Mutating a Nanobody Against a SWIM-Type Domain Protein

Our target is a SWIM-type domain-containing protein from the archaeal family Sulfolobaceae, or possibly one domain of it. The site spans strand, loop and helix, mixing hydrophobic side chains with lysines and arginines.

Target sequence: MYPYLIIKRNYMDSRIYLFAINSEKNPLKSYIVRIELGKYVKASCSCKGFAIRGNCKHIKICMRKIRCNKKIQ

Starting binder, a 123-residue nanobody: QVQLQESGGGLVQAGGSLRLSCTASGRTRNIYVTGWFRQAPGKEREFVATVNWLLDTTDYADSVKGRFTISRDNAKNTVYLQMNSLKPEDTAVYYCAASRRYRAYRAEEFDYWGQGTQVTVSS

Modelled complex:
């Protein structure tokens, strides 16, 4: 799975990231991950796991890319 | 909008073990940090341990390192505190706490609190 940054915007005390990330089972499918990063983190994903449980690995993967890539920060 | 329920407290002899559980219900999305605090009579509430699901990190108070282990079961929305080698000074009410922050360590950084479970360690 590879996250692709679509949007990065600064807003007040937060930064908003929008990613597309391919499905592990079907690489022709993509999910949309939105991360609003500040003192609080507001994240969502279009996958079924997020809809059911409120969390998913796609959010972790995208967050890791933000943390580990200075150009995205 | 989020309820935290602790369980697993009780009376145990020094050197013994207990496992505390904290189950979250309600609107639990975007809760990234869950942890344990404790409060002995006449003392301020103190940090014990946290697990950060977003960063895959854990943190412990110096007084419990090597004896306590925090873990999370995502499928059950449950966080555990395994307490080994218990000492009388571990006697306290243990509170589960949860935060939507990126990082949380101090009590004021936690948004939701359980009602607490008593742990008593006798000699």
């Amino acid at each position: 799975m590879y996250p692709y940054l679509i949007i990065k915007r600064n807003y007040m005390d937060s930064r908003i990231y929008l990613f597309a990330i391919n499905s592990e089972k079907n690489p022709l499918k993509s999910y949309i991950v939105r991360i609003e990063l500040g003192k609080y983190v507001k994240a969502s994903c279009s996958c079924k796991g997020f809809a059911i449980r409120g969390n998913c690995k796609h959010i972790k993967i995208c967050m890791r890319k933000i943390r580990c890539n200075k150009k995205i920060q | 909008q989020v309820q935290l329920q602790e369980s697993g407290g009780g009376l145990v002899q020094a050197g013994g073990s207990l496992r505390l559980s904290c189950t979250a219900s309600g609107r639990t999305r975007n809760i990234y940090v869950t942890g344990w605090f404790r409060q002995a009579p006449g003392k301020e509430r103190e940090f014990v341990a946290t697990v950060n699901w977003l960063l895959d990190t854990t943190d412990y108070a110096d007084s419990v390192k090597g004896r306590f282990t925090i873990s999370r079961d995502n499928a059950k929305n449950t966080v555990y505190l395994q307490m080994n080698s218990l000492k009388p000074e571990d006697t306290a009410v243990y509170y589960c706490a949860a935060s939507r922050r990126y990082r949380a360590y101090r009590a004021e950084e936690f948004d939701y609190w359980g009602q607490g479970t008593q742990v008593t360690v006798s000699s």

Numbering runs sequentially along each chain and follows no antibody scheme. Nothing here is assayed; every structure and every effect on binding is a model's prediction. Each mutant is made from, and compared with, the best design so far, called the template.

1. Problem: Binder Tyr102, in the CDR3 loop, makes a backbone hydrogen bond with target Lys39 and rests against Val41, Met63 and Arg67. Would you expect Tyr102Gln to help the binder engage the target? Solution: Yes, it is predicted to help greatly, and this mutant becomes the template. Glutamine keeps the backbone bond, still touches target Val41 and Met63, and trades Arg67 for Leu37. Elsewhere, binder Arg29 gains a hydrogen bond to target Phe50 and binder Leu55 meets target Met63, while binder Tyr32 loses its bond to target Val41. A slimmer side chain may let the loops settle better.

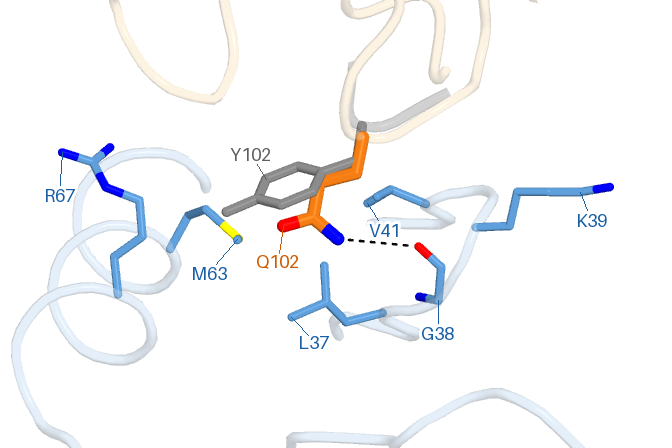
Tyr102Gln, with the old side chain gray, the new one orange, and target residues including Leu37, Val41, Met63 and Arg67 blue. Dashes in these pictures mark polar contacts in a single prediction; only those that persist from model to model count as bonds in the text.

2. Problem: Binder Asp56, in CDR2, forms salt bridges with target Lys60 and Arg64. Can you tell me whether Asp56Asn improves predicted affinity? Solution: No, predicted affinity drops sharply, and the mutant has no reliable placement. Asparagine is similar in size but neutral, so the negative charge probably matters beside this basic helix.

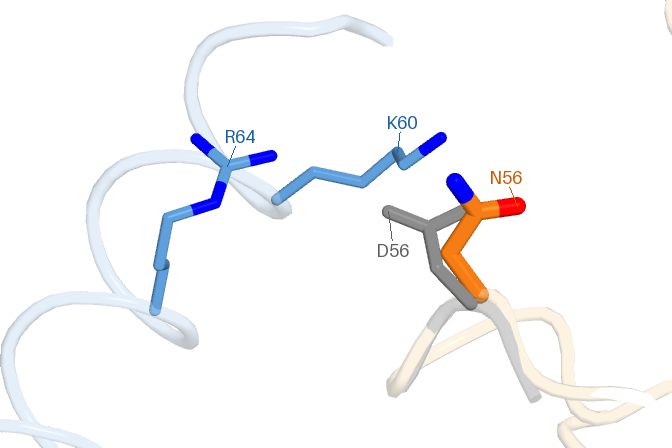
Asp56Asn laid onto the template's pose, with target Lys60 and Arg64.

3. Problem: What consequence does Asp56Trp have, replacing that same binder partner of target Lys60 and Arg64 with a large ring system? Solution: Modelled binding becomes much weaker. No convincing pose emerges, which suggests that aromatic surface cannot stand in for the charge pairing.

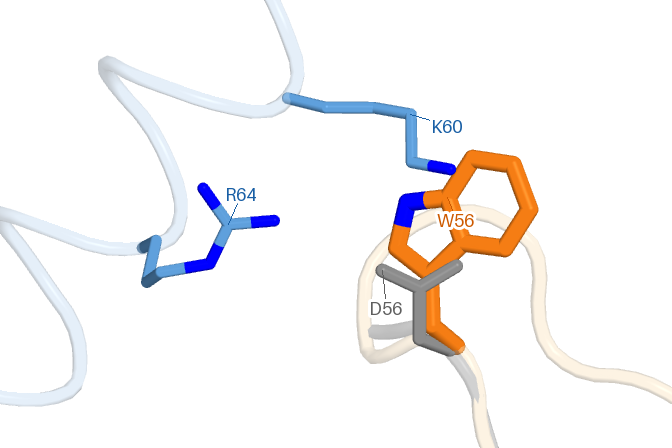
Asp56Trp laid onto the template's pose, beside target Lys60 and Arg64.

4. Problem: Binder Asn30, in CDR1, touches target Lys42 and hydrogen-bonds to the backbone of Ala43. Should Asn30Lys help engagement? Solution: No, it is expected to hinder it severely, and the binder's position becomes uncertain. Lysine probably forfeits the short-range hydrogen bond while bringing positive charge near target Lys42.

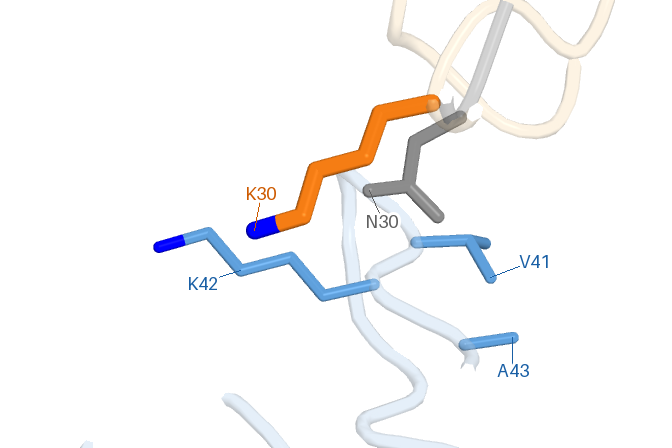
Asn30Lys overlaid on the template's pose, with target Val41, Lys42 and Ala43.

5. Problem: Binder Arg101, in CDR3, lies against target Tyr40 and Lys39, close to the lysine's like charge. Does Arg101Asp improve computed affinity? Solution: No, computed affinity falls steeply, with no dependable pose. Reversing the charge looks attractive, but the long arginine's packing may be worth more than the repulsion costs.

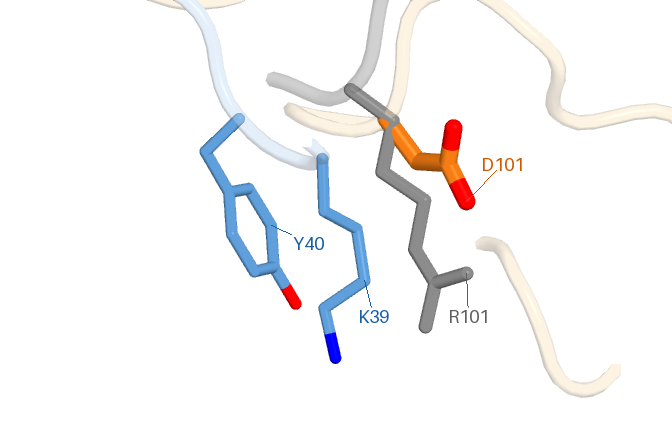
Arg101Asp overlaid on the template's pose, with target Lys39 and Tyr40.

6. Problem: What does Arg101Tyr do to binding, putting a neutral ring where the binder's arginine meets target Lys39 and Tyr40? Solution: Predicted binding becomes far weaker, again without a trustworthy pose. Bulk alone seems insufficient; arginine's reach and flexibility may be what fits.

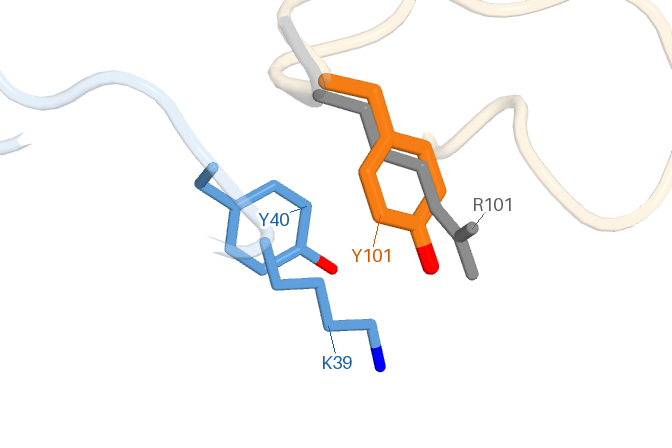
Arg101Tyr with target Lys39 and Tyr40.

7. Problem: Return to binder Asp56 and its salt bridges to target Lys60 and Arg64. Would you expect Asp56Glu to help? Solution: Yes, the model says it should, and this mutant becomes the template. Glutamate lies along target Lys60 and pairs with Arg64 and Arg67. Its extra methylene probably carries the charge to a better spot, outweighing the binder's lost contacts from Tyr32 to target Ala43, Trp53 to target Asn55, and Gln102 to target Leu37.

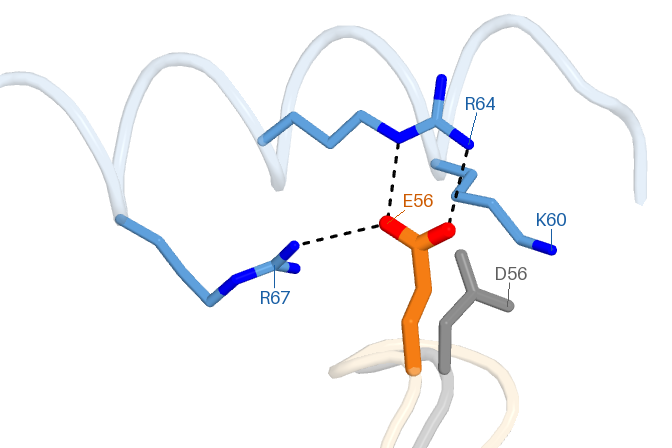
Asp56Glu with target Lys60, Arg64 and Arg67.

8. Problem: Binder Leu55, in CDR2, sits against target Met63. Can anyone say whether Leu55Asp raises predicted affinity? Solution: No, predicted affinity drops a long way. Aspartate forms a salt bridge with target Arg67, while binder Glu56 gives up Arg64 and Arg67 for Lys60. The neighbouring acids may compete, and the hydrophobic contact with target Met63 is gone. New contacts from binder Trp53 to target Asn55 and Ile59 do not compensate.

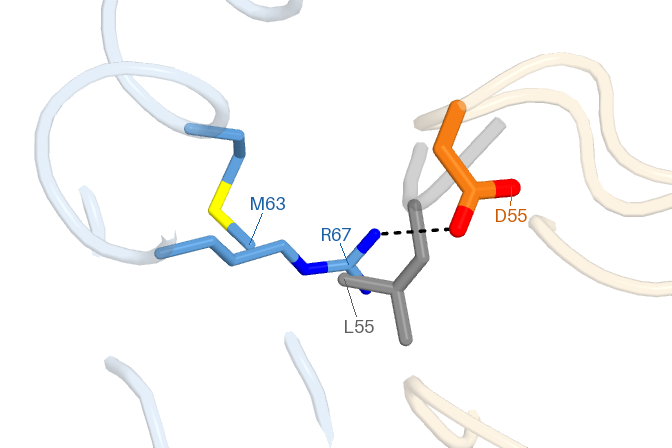
Leu55Asp with target Met63 and Arg67.

9. Problem: Binder Trp53, in CDR2, leans on target Lys60. What consequence does Trp53Glu have? Solution: Modelled binding becomes weaker. Glutamate only grazes the lysine, although binder Glu56 adds packing against target Arg67. Lysine has a long hydrocarbon stem, which a broad ring probably covers better than an acid does.

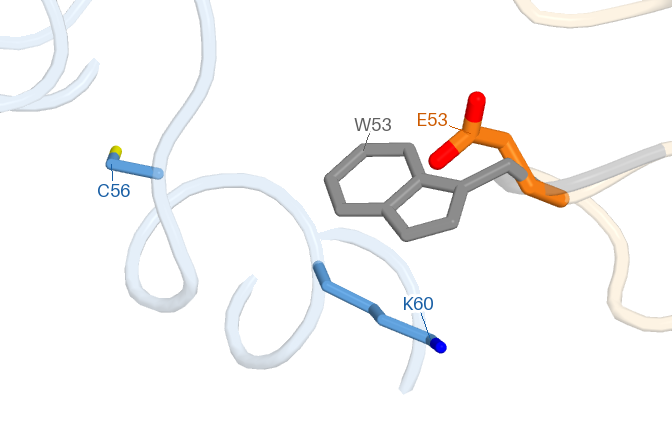
Trp53Glu with target Cys56 and Lys60.

10. Problem: Would Leu55Thr, which shortens the binder side chain touching target Met63, help engagement? Solution: No, it is predicted to hinder it greatly. Threonine touches target Arg67 instead, and may be too short and polar to replace leucine against the methionine.

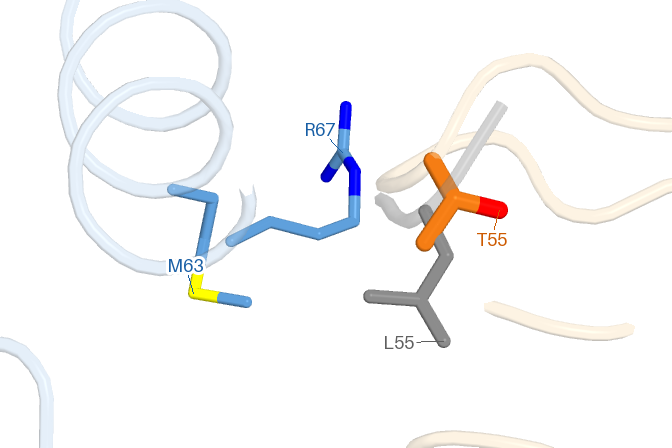
Leu55Thr with target Met63 and Arg67.

11. Problem: Binder Arg100, in CDR3, rests on target Tyr40 and shares a backbone hydrogen bond with Val41. Does Arg100Met improve computed affinity? Solution: No, computed affinity drops. Methionine preserves these contacts; binder Asn30 leaves target Lys42, while binder Tyr32 gains a bond to the backbone of target Ala43. The contacts do not clearly explain the loss.

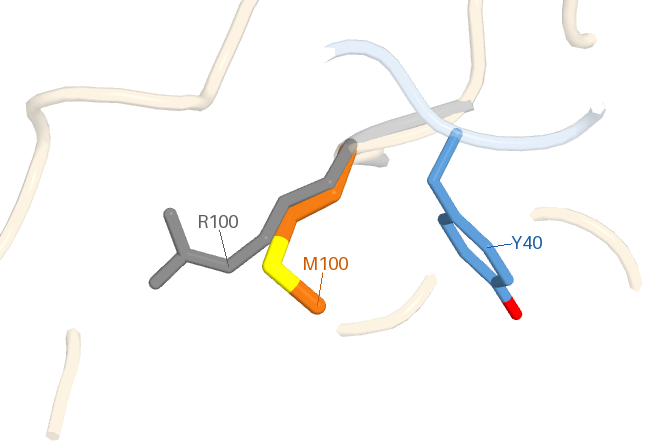
Arg100Met with target Tyr40.

12. Problem: What happens when Trp53Tyr shrinks the binder's ring against target Lys60? Solution: Predicted binding weakens. Tyrosine still touches the lysine, and binder Asn30 adds packing on target Ala43. No lost contact accounts for the result, though the smaller ring may bury less surface.

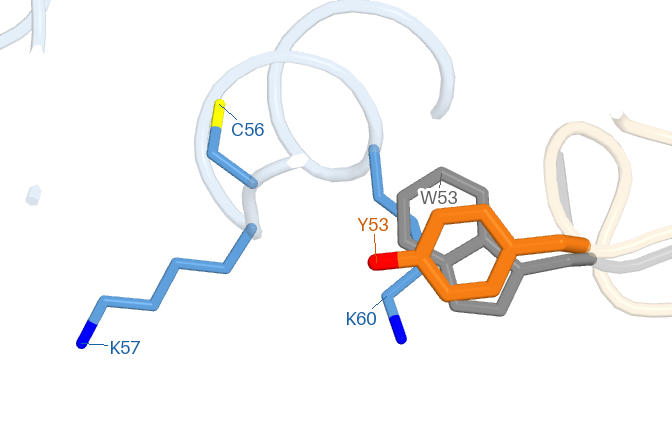
Trp53Tyr with target Cys56, Lys57 and Lys60.

13. Problem: Binder Arg29, in CDR1, lies across target Phe50 and Gly54 and hydrogen-bonds to the Phe50 backbone. Would you expect Arg29Asp to help? Solution: No, the model expects much poorer engagement and cannot place the binder reliably. Aspartate lacks arginine's length and its hydrogen-bond donors, and either loss could be responsible.

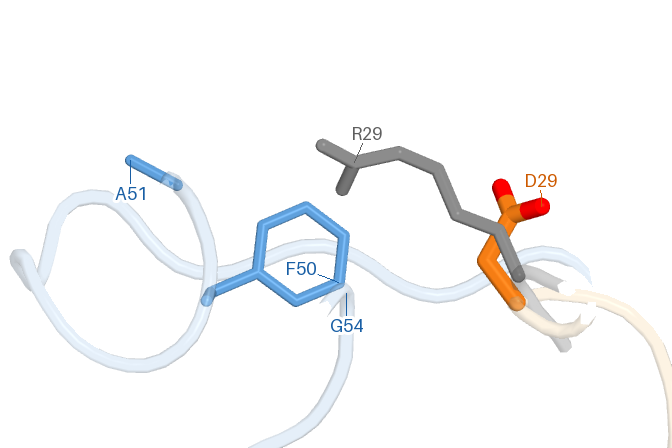
Arg29Asp laid onto the template's pose, with target Phe50, Ala51 and Gly54.

14. Problem: Binder Trp53 still leans on target Lys60. Could you tell me whether Trp53Arg improves predicted affinity? Solution: No, predicted affinity falls sharply, and no pose is convincing. The mutation presumably exchanges useful ring packing for repulsion from the lysine.

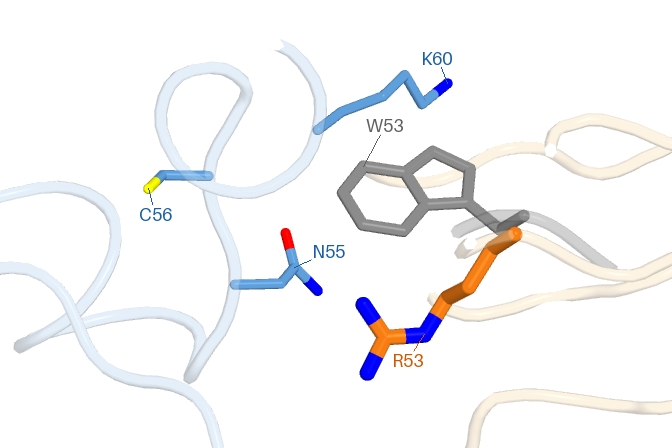
Trp53Arg laid onto the template's pose, with target Asn55, Cys56 and Lys60.

15. Problem: Binder Tyr32, in CDR1, presses against target Val41. What consequence does Tyr32Ala have? Solution: Computed binding becomes far weaker, leaving the pose uncertain. Removing the ring probably opens a gap over the target's strand, and may also deprive the binder's loops of support.

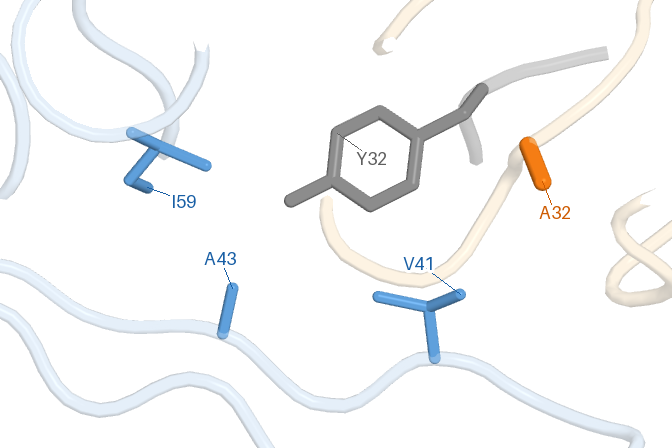
Tyr32Ala overlaid on the template's pose, with target Val41, Ala43 and Ile59.

16. Problem: Binder Asn30 touches target Lys42 and bonds to the Ala43 backbone. Should Asn30Tyr help engagement? Solution: No, it is expected to hinder it. Tyrosine keeps the lysine contact but loses the hydrogen bond, a likely cause. Binder Arg29 also leaves target Gly54, and new contacts from binder Tyr32 and Trp53 do not make up the difference.

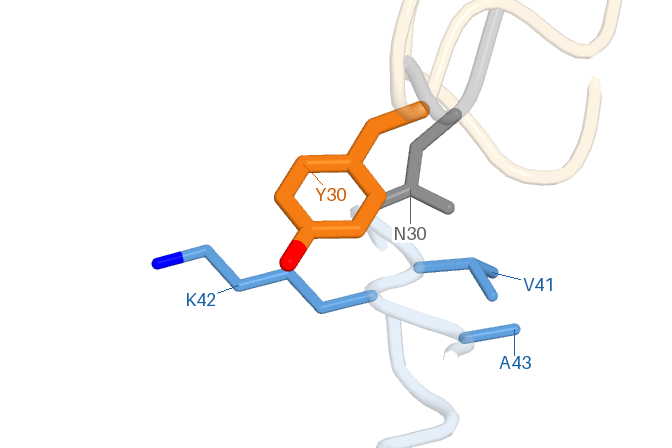
Asn30Tyr with target Val41, Lys42 and Ala43.

17. Problem: Leu55Phe enlarges the binder's hydrophobic partner for target Met63. Does modelled affinity improve? Solution: No, modelled affinity drops greatly. Phenylalanine keeps target Met63 and adds Arg67, so the contacts alone offer no explanation. Taken with aspartate and threonine, it suggests that leucine's particular size and shape matter.

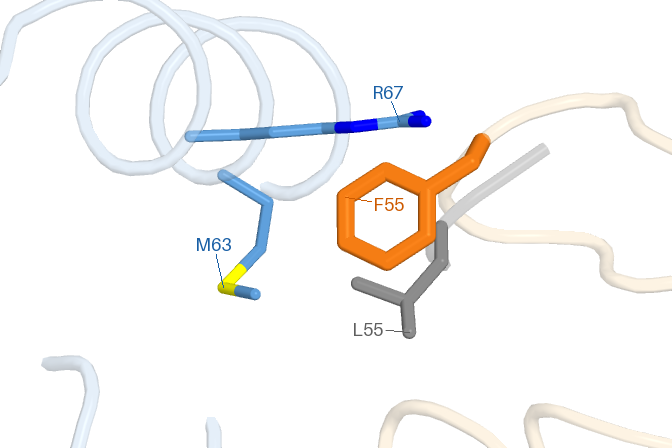
Leu55Phe with target Met63 and Arg67.

18. Problem: What follows from Asn30Gly, which removes the binder side chain that meets target Lys42 and Ala43? Solution: Predicted binding becomes weaker. Glycine makes no lasting contact with the target, though binder Trp53 picks up target Cys56. As with the other mutations here, losing asparagine's hydrogen bond is a plausible cause.

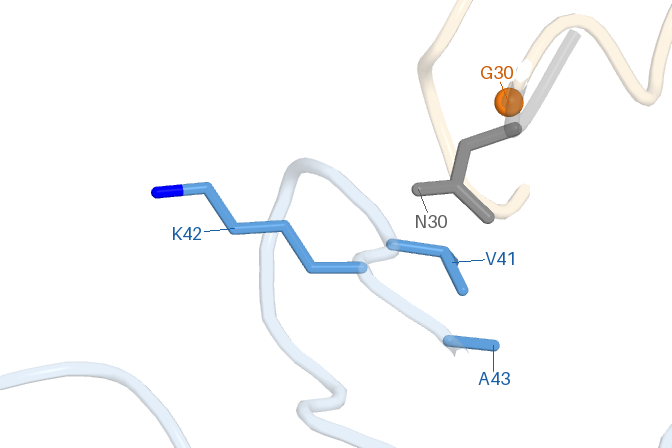
Asn30Gly with target Val41, Lys42 and Ala43.

19. Problem: Binder Arg101 lies against target Lys39 and Tyr40. Would you expect the small, neutral amide of Arg101Asn to help? Solution: No, it is predicted to hinder engagement badly. Asparagine retains only target Tyr40, and the pose shifts. Binder Arg100 and Gln102 lose hydrogen bonds to target Val41 and Gly38 respectively, and binder Asn30 leaves target Lys42, though binder Trp53 gains target Asn55. Arginine may hold CDR3 in register in a way none of its replacements can.

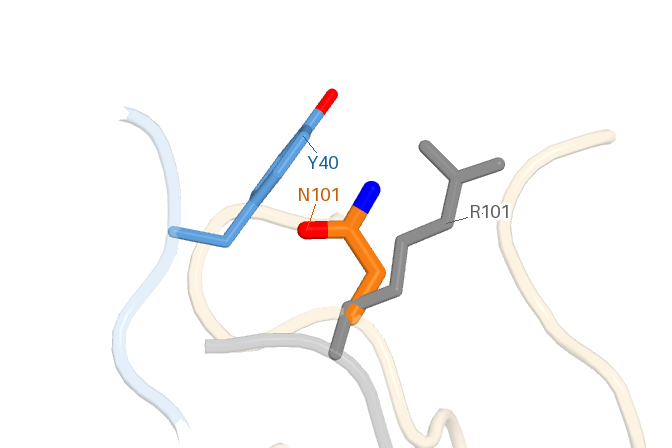
Arg101Asn with target Tyr40, the template laid onto the mutant's pose.

The best design carries Tyr102Gln and Asp56Glu, and is predicted to bind far better than the starting nanobody, with a confidently modelled interface.

Final sequence: QVQLQESGGGLVQAGGSLRLSCTASGRTRNIYVTGWFRQAPGKEREFVATVNWLLETTDYADSVKGRFTISRDNAKNTVYLQMNSLKPEDTAVYYCAASRRQRAYRAEEFDYWGQGTQVTVSS

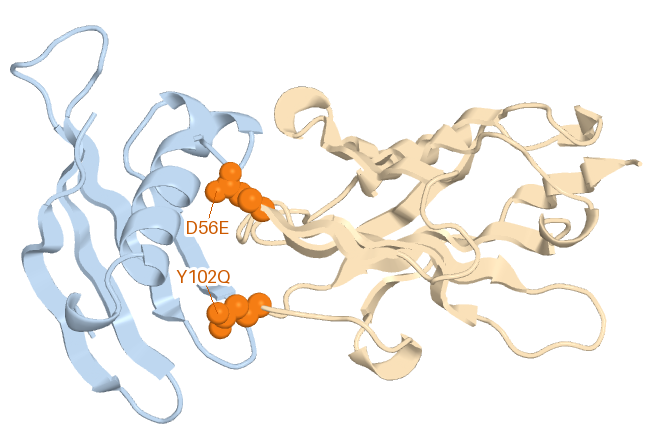
The whole final complex, with the target pale blue, the binder pale orange, and the side chains from Tyr102Gln and Asp56Glu as orange spheres.

What, then, does this target want? Along its stretch from Gly38 to Ala43, the predictions favor hydrogen bonds to the backbone, supplied by binder Asn30, Arg100 and Gln102, with glutamine preferred to tyrosine at 102. They also favor a ring at binder position 32 over target Val41, long arginines at 100 and 101 against target Tyr40, and another at 29 reaching target Phe50.

Against the target's helix, they favor binder Trp53 on Lys60, the binder's leucines 54 and 55 on Met63, and an acid at binder position 56, preferably glutamate reaching target Arg64 and Arg67. They discourage adding acids simply because the target is basic, since those at binder positions 29, 53, 55 and 101 all fare worse. They likewise discourage new positive charges at binder positions 30 and 53, and either shrinking or enlarging Leu55.